Fitting an antibody Fv to a lipoyl domain

The surface this antibody covers belongs to a lipoyl domain-containing protein from Comamonadaceae. It is made of short strands and their adjoining loops, where leucines and prolines lie among a few charged side chains. Read every binding effect here as a prediction, drawn from structures that are themselves computed rather than measured.

Target sequence: MRRELLVPKLGLTMAEGTLVEWMVKPGDAFRADQSIFVIESEKAATEIPAEADGTLLEITAELGATLAVGTVIGFWDDGAAGAGATAGAPSPPTSAQPPAPA

Starting Fv: VH: EVQLLESGGGLVQPGGSLRLSCAASGFTSKNGVEGWVRQAPGKGLEWVSSIDSFLGQIYYADSVKGRFTISRDNSKNTLYLQMNSLRAEDTAVYYCAKLGPFFMPSDNNYWGQGTLVTVSS VL: DIQMTQSPSSLSASVGDRVTITCRASQYIGSFLNWYQQKPGKAPKLLIYSASSLGSGVPSRFSGSGSGTDFTLTISSLQPEDFATYYCQQNDDEIWTFGQGTKVEIK

Structure prediction before any mutation:
């Protein structure tokens, strides 16, 4: 399924964080516990691990932006069946194969 | 499939101690928040304690601070609640729960079936 | 501390009725609110996450709305299996605050 990716809350008093780095790019697969982006707060820059295996679909926030906790910064796909499968999924070789549903 | 199973409940006198365990079967990520929620007979749900092992942050309800200690054994995929100086008002069914991190919102929301703790003289 | 106030605390309804339950947070929580259903002797079951997103396997007669401080759970046409207690829960921080619950009973 297509799911939101948000600015995390890294402490009870954190109201905003700065998106300083993406460690994956749109189209990249990632695994559970793999770091996918970096948020800087007043205390430190923190690498943020993925909760699950997935694929980054798009990035909607600029690097260096200071954003409120809970702001959508991108979208990802967890591979579950549902709406929003990408068009043009890679084909296996050769001509006779019917297209898989997205 | 992830499942949570609590154990360690029972009957105890006021002032006594119990240790609750929550064993997870299946693989779970470390990036969610795990915790304990209790429900006194005929009452609503009350948060007790949470642990975020990624951030190293532990939180307690005011009603249990200083008496209860949450901990986790990652090698056993087991969450614990050490309950000391138990009082009658601690009588409840205790649920363990694992909620996904809010920054990757999903319906990954796991609860155990609960374990009954009765504190009675 | 964030406080969650549910309304009403109980209601009686007939099969087929539209049921609305409200939840108010004492401070801004964005969309970080879950709704649960609980039947006697059972653990809570997630219905709605992120204020309005339907949980897996949850019937479409359930819906959630709202953001900020005011939230609503709606059951569009009450079914016999929907007689239960419903809880809202803020998920804006690692402290999980629940509303006091709303018991939905058969009329």
């Amino acid at each position: 399924m297509r799911r939101e990716l948000l600015v995390p809350k890294l402490g009870l008093t954190m109201a905003e964080g700065t998106l300083v780095e993406w460690m994956v790019k749109p189209g990249d697969a990632f695994r559970a516990d793999q770091s996918i982006f970096v948020i800087e707060s007043e205390k430190a820059a923190t690498e943020i691990p993925a909760e699950a295996d997935g694929t980054l679909l798009e990035i909607t926030a600029e690097l260096g932006a200071t954003l409120a906790v809970g702001t959508v910064i991108g979208f990802w796909d967890d591979g579950a069946a549902g709406a929003g499968a990408t068009a043009g999924a890679p084909s296996p070789p050769t001509s006779a194969q019917p297209p898989a549903p997205a | 499939e992830v499942q949570l199973l609590e154990s360690g409940g029972g009957l105890v006198q006021p002032g006594g101690s119990l240790r609750l365990s929550c064993a997870a079967s299946g693989f779970t990520s470390k990036n969610g928040v795990e915790g304990w929620v209790r429900q006194a007979p005929g009452k609503g749900l009350e948060w007790v304690s949470s642990i975020d092992s990624f951030l190293g942050q532990i939180y307690y309800a005011d009603s249990v601070k200083g008496r209860f200690t949450i901990s986790r054994d990652n090698s056993k995929n087991t969450l614990y609640l050490q309950m000391n100086s138990l009082r009658a008002e601690d009588t409840a069914v205790y649920y363990c729960a694992k909620l996904g991190p809010f920054f990757m919102p999903s319906d990954n929301n796991y609860w155990g079936q609960g374990t009954l703790v009765t504190v009675s003289s | 501390d964030i406080q969650m106030t549910q309304s009403p605390s109980s209601l009686s309804a007939s099969v087929g009725d539209r049921v609305t339950i409200t939840c108010r947070a004492s401070q801004y929580i964005g969309s970080f609110l879950n709704w649960y259903q609980q039947k006697p002797g059972k653990a809570p079951k997630l219905l709605i996450y992120s204020a309005s997103s339907l949980g897996s396997g949850v019937p479409s007669r359930f819906s959630g709305s709202g953001s900020g401080t005011d939230f609503t759970l709606t059951i569009s046409s009450l079914q016999p299996e929907d007689f239960a207690t419903y809880y809202c829960q803020q998920n804006d921080d690692e402290i999980w605050t629940f509303g006091q619950g709303t018991k939905v009973e058969i009329k």

Numbering runs sequentially along each chain, without an antibody scheme, and binder residues are labeled VH or VL. At the start, CDR-H3 lies along the target from Arg3 to Lys9, while CDR-H1 meets its Asp33 and Glu51. Each step mutates the best design so far, the incumbent, and is compared with it.

Step 1 combines VH Leu55Val in CDR-H2 with VH Phe102Asp in CDR-H3, and ranks lower. The leucine rests on target Leu10, and the phenylalanine on target Pro8, Lys9 and Val69. The variant cannot be placed reliably, so a loss of nonpolar contact is only a plausible explanation.

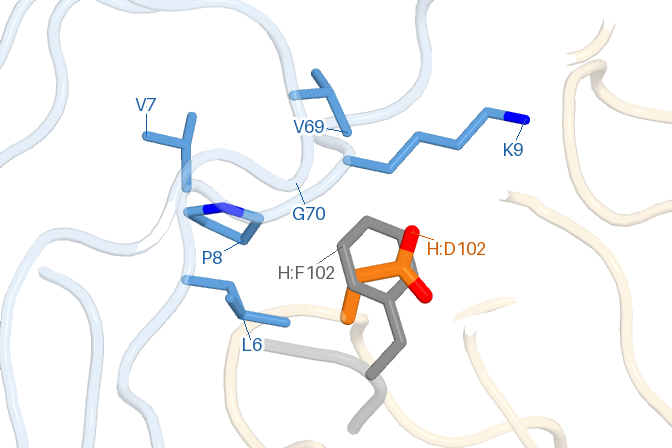
VH Phe102Asp, with the old side chain in gray, the new one in orange, and target residues including Pro8, Lys9 and Val69 in blue. Throughout, dashed lines are the polar contacts of just the one model drawn; the text goes by what most predictions agree on, which may be fewer bonds.

In step 2, VH Phe27Leu and VH Ser106Glu are expected to reduce affinity sharply. The CDR-H1 phenylalanine only grazes target Asp33, and the CDR-H3 serine sits against target Arg3. Glutamate might seem a natural partner for arginine, but no dependable model of the complex emerges, and the old contacts leave the loss unexplained.

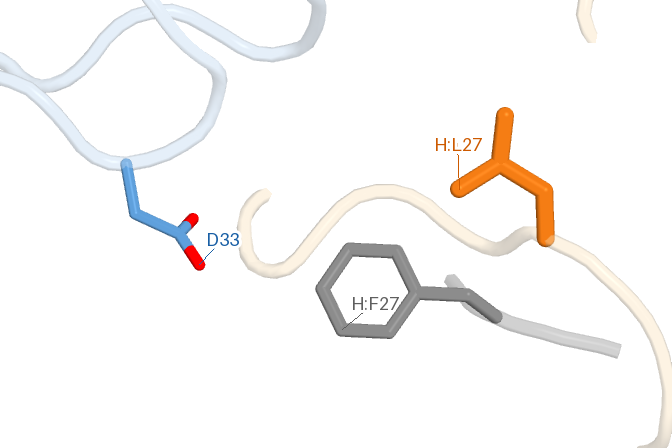
VH Phe27Leu near target Asp33, with the variant laid onto the earlier design's pose.

VH Tyr59Thr and VH Asn108Trp, in step 3, give a poorer predicted binder. The CDR-H2 tyrosine covers target Leu12, while the CDR-H3 asparagine just reaches target Glu51. Threonine may be too short or tryptophan too bulky, though the variant's placement is too uncertain to tell.

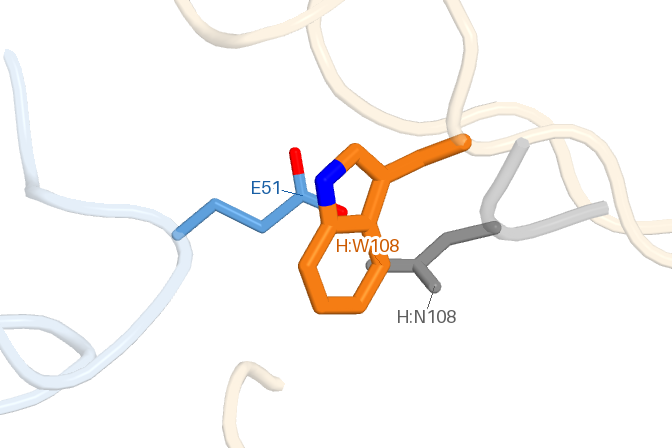
VH Asn108Trp with target Glu51.

Step 4 tries VH Pro101Leu and VH Phe102Leu, which together are predicted to be neutral, so the incumbent stays. VH Leu101 keeps proline's contact with target Glu51 and adds a backbone hydrogen bond to it. VH Leu102 gives up target Pro8, Lys9 and Val69 for a faint touch on Leu6. A gain and a loss may cancel, or both may be small.

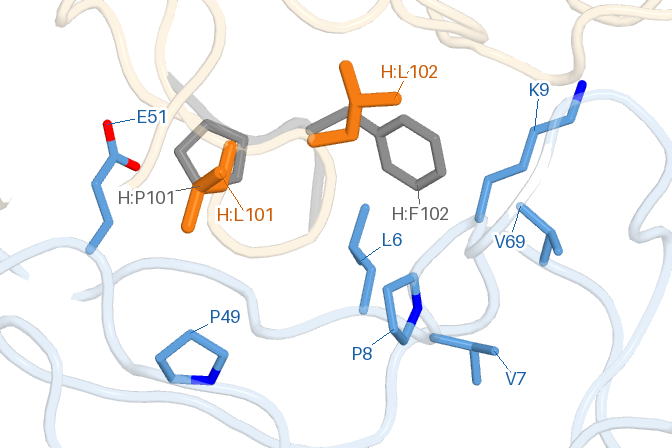
VH Pro101Leu and VH Phe102Leu with target Leu6, Pro8, Lys9, Glu51 and Val69.

Step 5 brings VH Phe103Tyr and VL Ser31Phe, and is expected to enhance affinity greatly. The tyrosine retains a backbone-to-backbone hydrogen bond with target Leu6 and still lies against Leu6, Pro8 and Ile48. It loses target Phe37 but gains a hydrogen bond to the backbone of Pro49, a suitable partner for a hydroxyl. In CDR-L1, where serine has no lasting contact, phenylalanine reaches Ala96 and Gln97 in the target's tail. Either mutation could drive the gain, and both are carried forward.

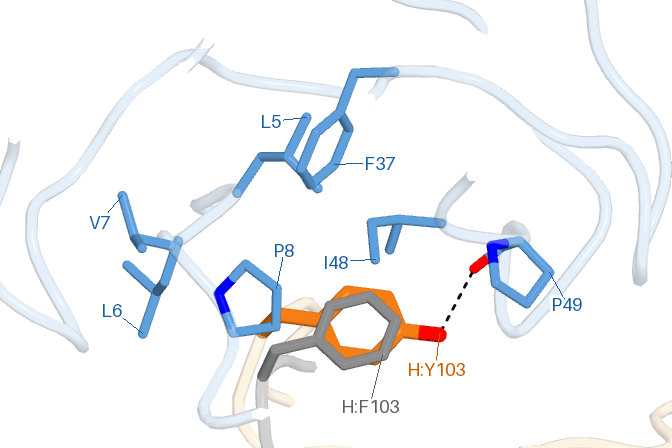
VH Phe103Tyr among target Leu6, Pro8, Phe37, Ile48 and Pro49.

VH Phe102Leu returns in step 6 with VL Phe31Leu; the pair is predicted to be harmless but is not kept. In this incumbent VH Phe102 only brushes target Leu6, as does its replacement. VL Leu31 lets go of target Ala96 and Gln97, which suggests that those tail contacts matter little.

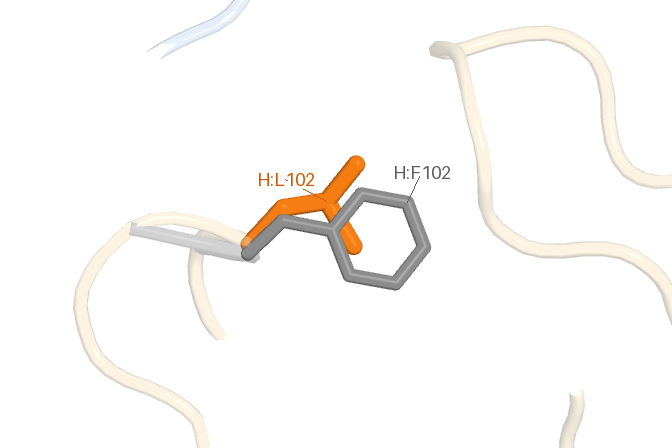
VH Phe102Leu, with no target residue close enough to draw.

Step 7, VH Tyr103Ala with VL Phe32Trp, ranks far lower. Alanine removes the ring that lies among target Leu6, Pro8 and Ile48, and tryptophan enlarges a side chain already touching target Leu6, Gly70 and Gln97. The variant has no trustworthy pose, but a cavity, crowding or both could be responsible.

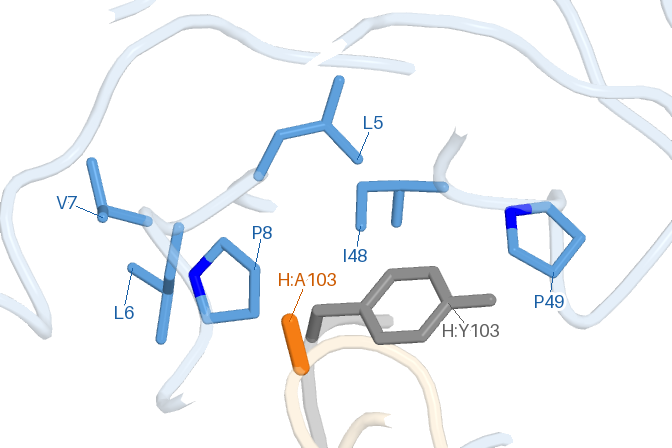
VH Tyr103Ala with target Leu6, Pro8, Ile48 and Pro49.

For step 8, VH Ser29Glu and VH Gly100Val are predicted to be strongly deleterious. The serine hydrogen bonds to both the backbone and side chain of target Glu51, which the CDR-H3 glycine skims. The new contacts are uncertain. Glutamate may be repelled by target Glu51 and Asp33, and valine may not tolerate a backbone shape open to glycine.

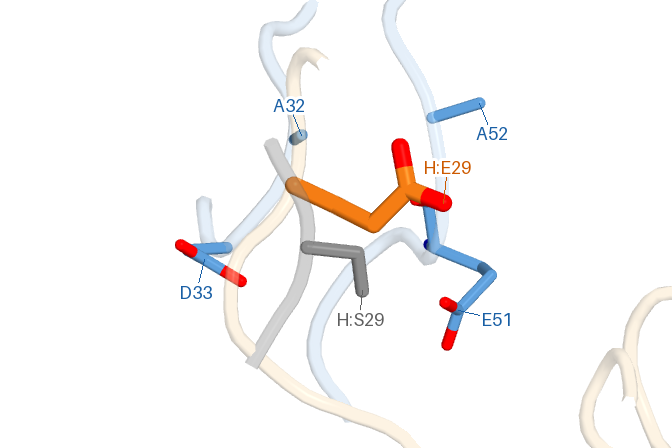
VH Ser29Glu with target Ala32, Asp33, Glu51 and Ala52.

Step 9 pairs VH Asp107Asn with VL Tyr28Arg and is expected to reduce affinity. Neutralizing the aspartate removes its salt bridge with target Arg3, and replacing the tyrosine takes a ring off the target's proline-rich stretch from Pro98 to Pro101. Neither new residue finds a steady partner. The pose shifts and VH Asn108 settles against target Glu51, apparently without making up the loss.

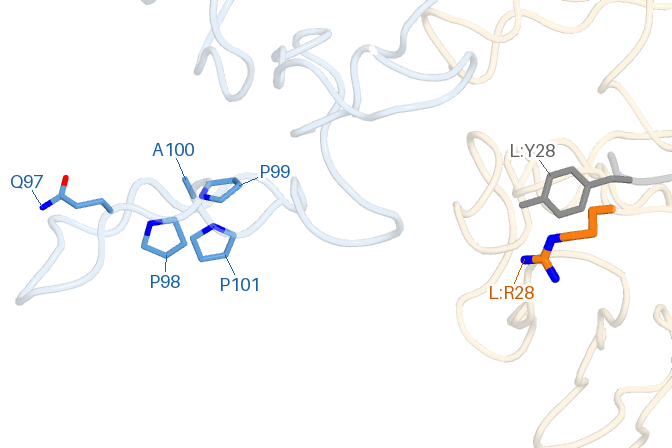
VL Tyr28Arg with target residues Gln97 through Pro101.

With VH Tyr103Arg and VL Phe31Ile, step 10 yields a much poorer predicted binder. Its binding geometry is unresolved. Since leucine is tolerated at VL position 31 in step 6, suspicion falls mainly on the arginine, which brings a charge to the nonpolar patch of target Leu6, Pro8 and Ile48.

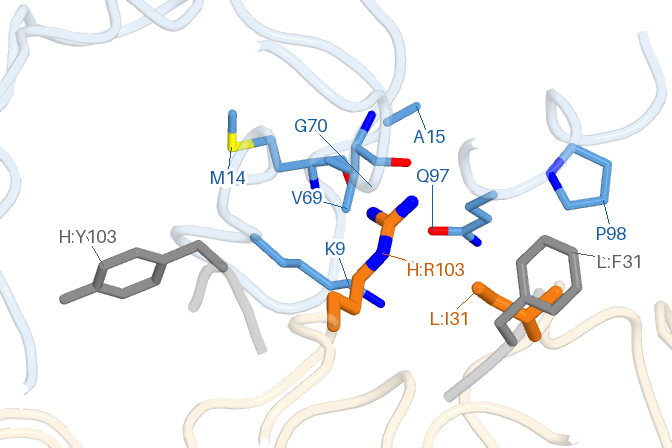
VH Tyr103Arg and VL Phe31Ile laid onto the earlier design's pose, with target residues including Lys9, Val69, Gly70 and Gln97.

Step 11 introduces VL Gly30Ile and VL Asp92Phe, and ranks higher. In CDR-L3, a salt bridge with target Lys9 gives way to a ring lying against that lysine. Lysine's long hydrocarbon stem can suit an aromatic partner, and an exposed salt bridge may be worth little. The isoleucine trades glycine's slight contact with target Gln97 for one with Val69, and VH Asn31 comes off target Glu51. Both mutations join the incumbent.

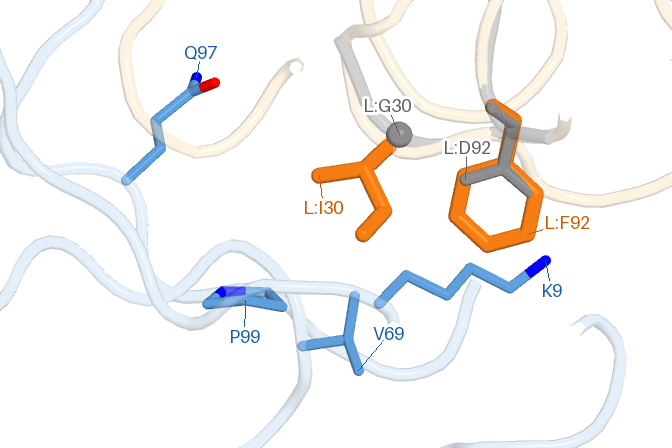
VL Asp92Phe and VL Gly30Ile with target Lys9, Val69, Gln97 and Pro99.

In step 12, VH Pro101Leu and VL Ile95Leu are predicted to be beneficial, and both are kept. VH Leu101 again makes a backbone hydrogen bond to target Glu51, plausibly through the amide hydrogen that proline lacks. VL Leu95 reaches target Leu12, where isoleucine has no steady contact. Nearby, VH Ser29 moves its hydrogen bonding from target Glu51 to Asp33, VH Asn108 bonds to target Glu51, and VH Phe27 leaves target Ala32. The credit cannot be divided between the two mutations.

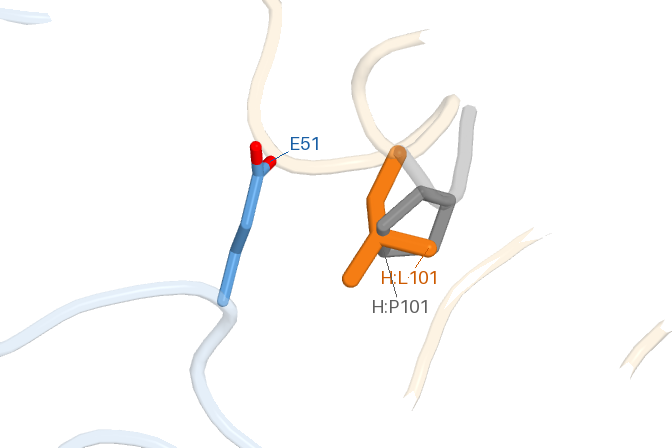
VH Pro101Leu with target Glu51.

Step 13 tests VH Phe102Arg and VL Phe31Tyr, a pair predicted to be harmful. VH Phe102 now rests on target Pro8, Lys9 and Val69, whereas arginine hardly reaches Leu6 and Lys9 and may be repelled by the lysine. VL Tyr31 exchanges contact with target Leu6, Pro93 and Ser95 for a hydrogen bond to Glu4. Both positions give up nonpolar contact.

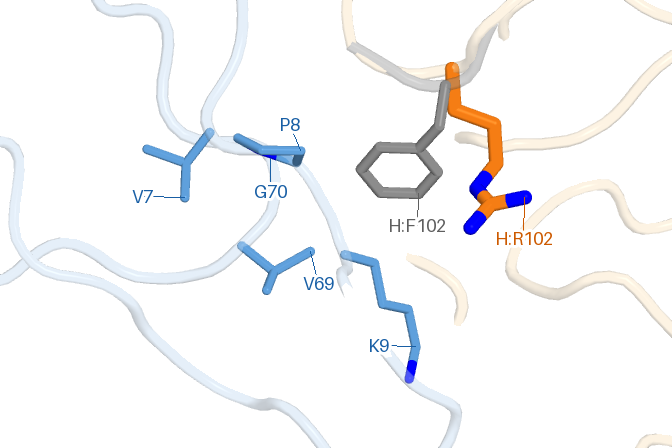
VH Phe102Arg with target Pro8, Lys9 and Val69.

VH Lys30Ala and VL Phe92Ile make up step 14, which ranks far lower. Alanine preserves the backbone hydrogen bond to target Asp33, while isoleucine loses most of the ring's contact with target Lys9. That is the visible loss, although removing a positive charge near the acidic target Asp33 could also contribute.

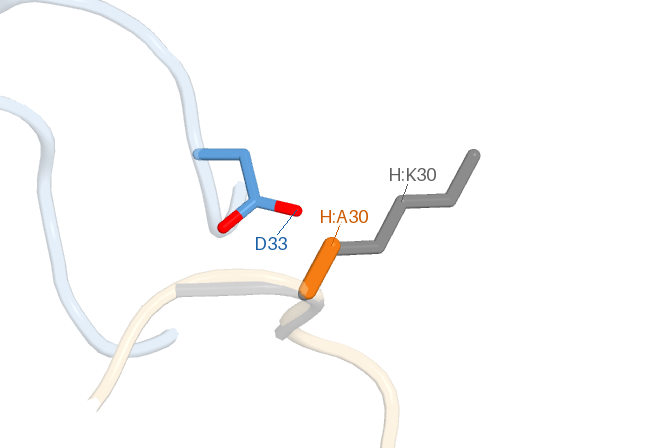
VH Lys30Ala with target Asp33.

Step 15 applies VH Tyr103Ser and VH Ser106Ala, and is expected to reduce affinity substantially. VH Ala106 still sits against target Arg3. VH Ser103 keeps the backbone bond with target Leu6 and touches Pro8, but loses the packing against Leu6 and Ile48 and the bond to Pro49. New contacts from VH Ser29 to target Glu51 and VH Leu101 to target Pro49 do not compensate. The missing tyrosine side chain is the likelier cause.

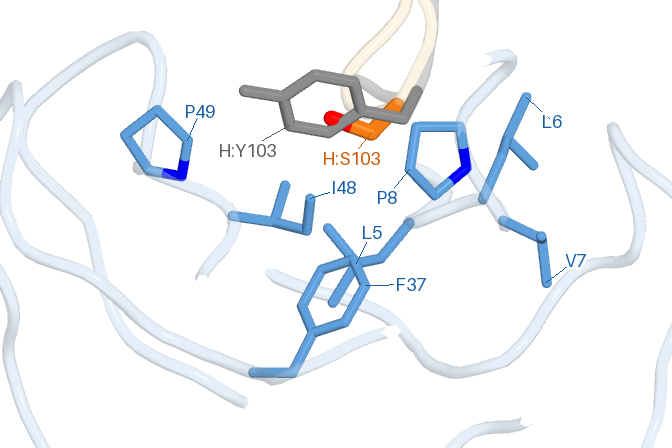
VH Tyr103Ser with target Leu6, Pro8, Phe37, Ile48 and Pro49.

In step 16, VH Ser29Val and VH Asn108Asp are predicted to be very harmful. Valine has no hydroxyl to bond with target Asp33 and loses steady contact. Aspartate replaces a hydrogen bond to target Glu51 with a negative charge close beside it. Both changes suggest that this acidic edge prefers hydrogen bond donors.

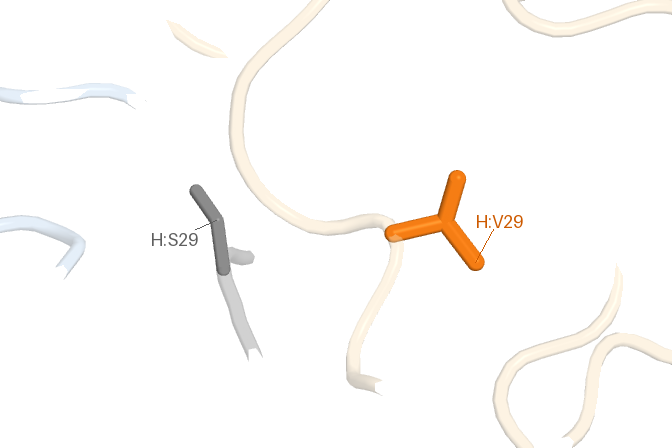
VH Ser29Val, with the old binder laid onto the new pose and no target residue near enough to draw.

Step 17 combines VH Phe102His with VL Ser53Pro and ranks about level, leaving the incumbent in place. Histidine stays against target Pro8 and Lys9, loses Val69 and adds a hydrogen bond to the backbone of Lys9, perhaps an even trade. In CDR-L2, proline gives up only a marginal contact with target Pro92.

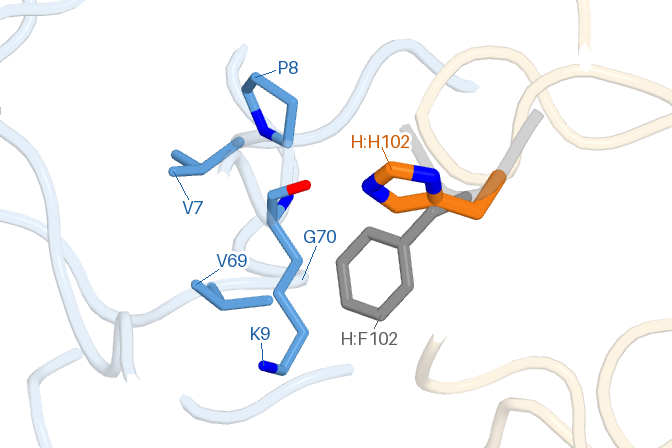
VH Phe102His with target Pro8, Lys9 and Val69.

VH Thr28Ala and VH Asp107His, in step 18, produce a far poorer predicted binder. Alanine grazes target Ala32 and Asp33 just as threonine does. Histidine loses the salt bridge with target Arg3 and scarcely touches it, while VH Ser29 gains contact with target Glu51. Together with step 9, this points to the salt bridge, though neither step isolates it.

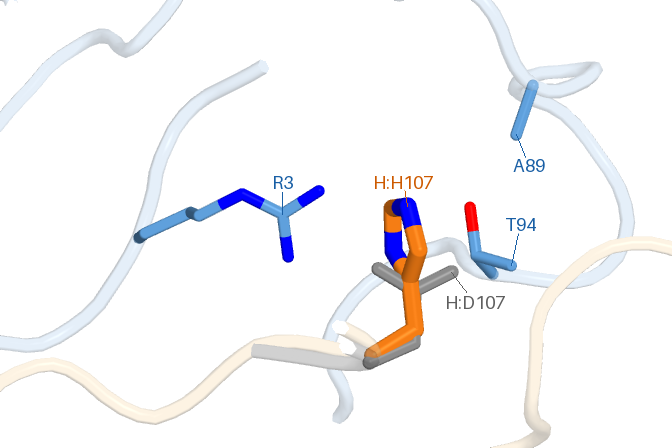
VH Asp107His with target Arg3, Ala89 and Thr94, the old binder laid onto the new pose.

The best design is the incumbent from step 12, a far better predicted binder than the start, with a confidently modeled interface. It carries VH Pro101Leu and Phe103Tyr, plus VL Gly30Ile, Ser31Phe, Asp92Phe and Ile95Leu.

Final Fv: VH: EVQLLESGGGLVQPGGSLRLSCAASGFTSKNGVEGWVRQAPGKGLEWVSSIDSFLGQIYYADSVKGRFTISRDNSKNTLYLQMNSLRAEDTAVYYCAKLGLFYMPSDNNYWGQGTLVTVSS VL: DIQMTQSPSSLSASVGDRVTITCRASQYIIFFLNWYQQKPGKAPKLLIYSASSLGSGVPSRFSGSGSGTDFTLTISSLQPEDFATYYCQQNFDELWTFGQGTKVEIK

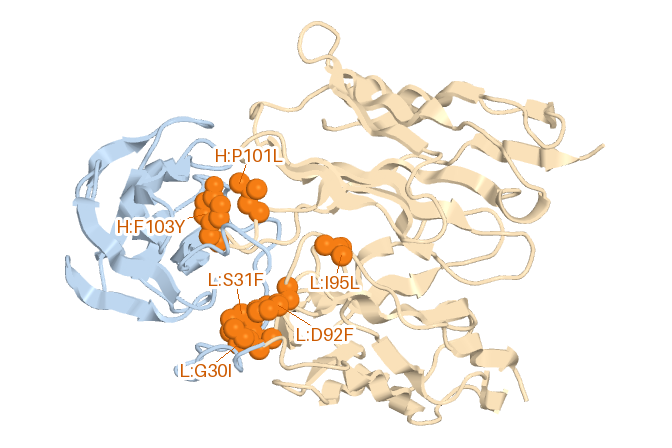
The whole final complex, with the target in pale blue, the binder in pale orange and side chains that differ from the start as orange spheres.

The predictions favor a binder anchored by CDR-H3. At its center, VH Tyr103 covers target Leu6, Pro8 and Ile48 and bonds to the backbone of Pro49. VH Met104 lies against target Leu5, Phe30 and Trp76, though no step tests it, and VH Asp107 supplies a negative charge for target Arg3. Along the target's Asp33 and Glu51, the favored partners are neutral hydrogen bond donors: VH Ser29, VH Asn108 and the backbone of VH Leu101. Around the target's Lys9 and Leu12 they are aromatic or aliphatic: VL Phe92, VL Leu95 and VH Tyr59.

Because the mutations come in pairs, these preferences remain inferences. VH position 102 appears to accept phenylalanine, leucine or histidine, and contacts with the target's tail vary too much between models to rely on. The predictions argue against small or charged residues at VH 103, aspartate or arginine at VH 102, losing the charge at VH 107 or the ring at VL 92, and placing acids beside target Asp33 and Glu51.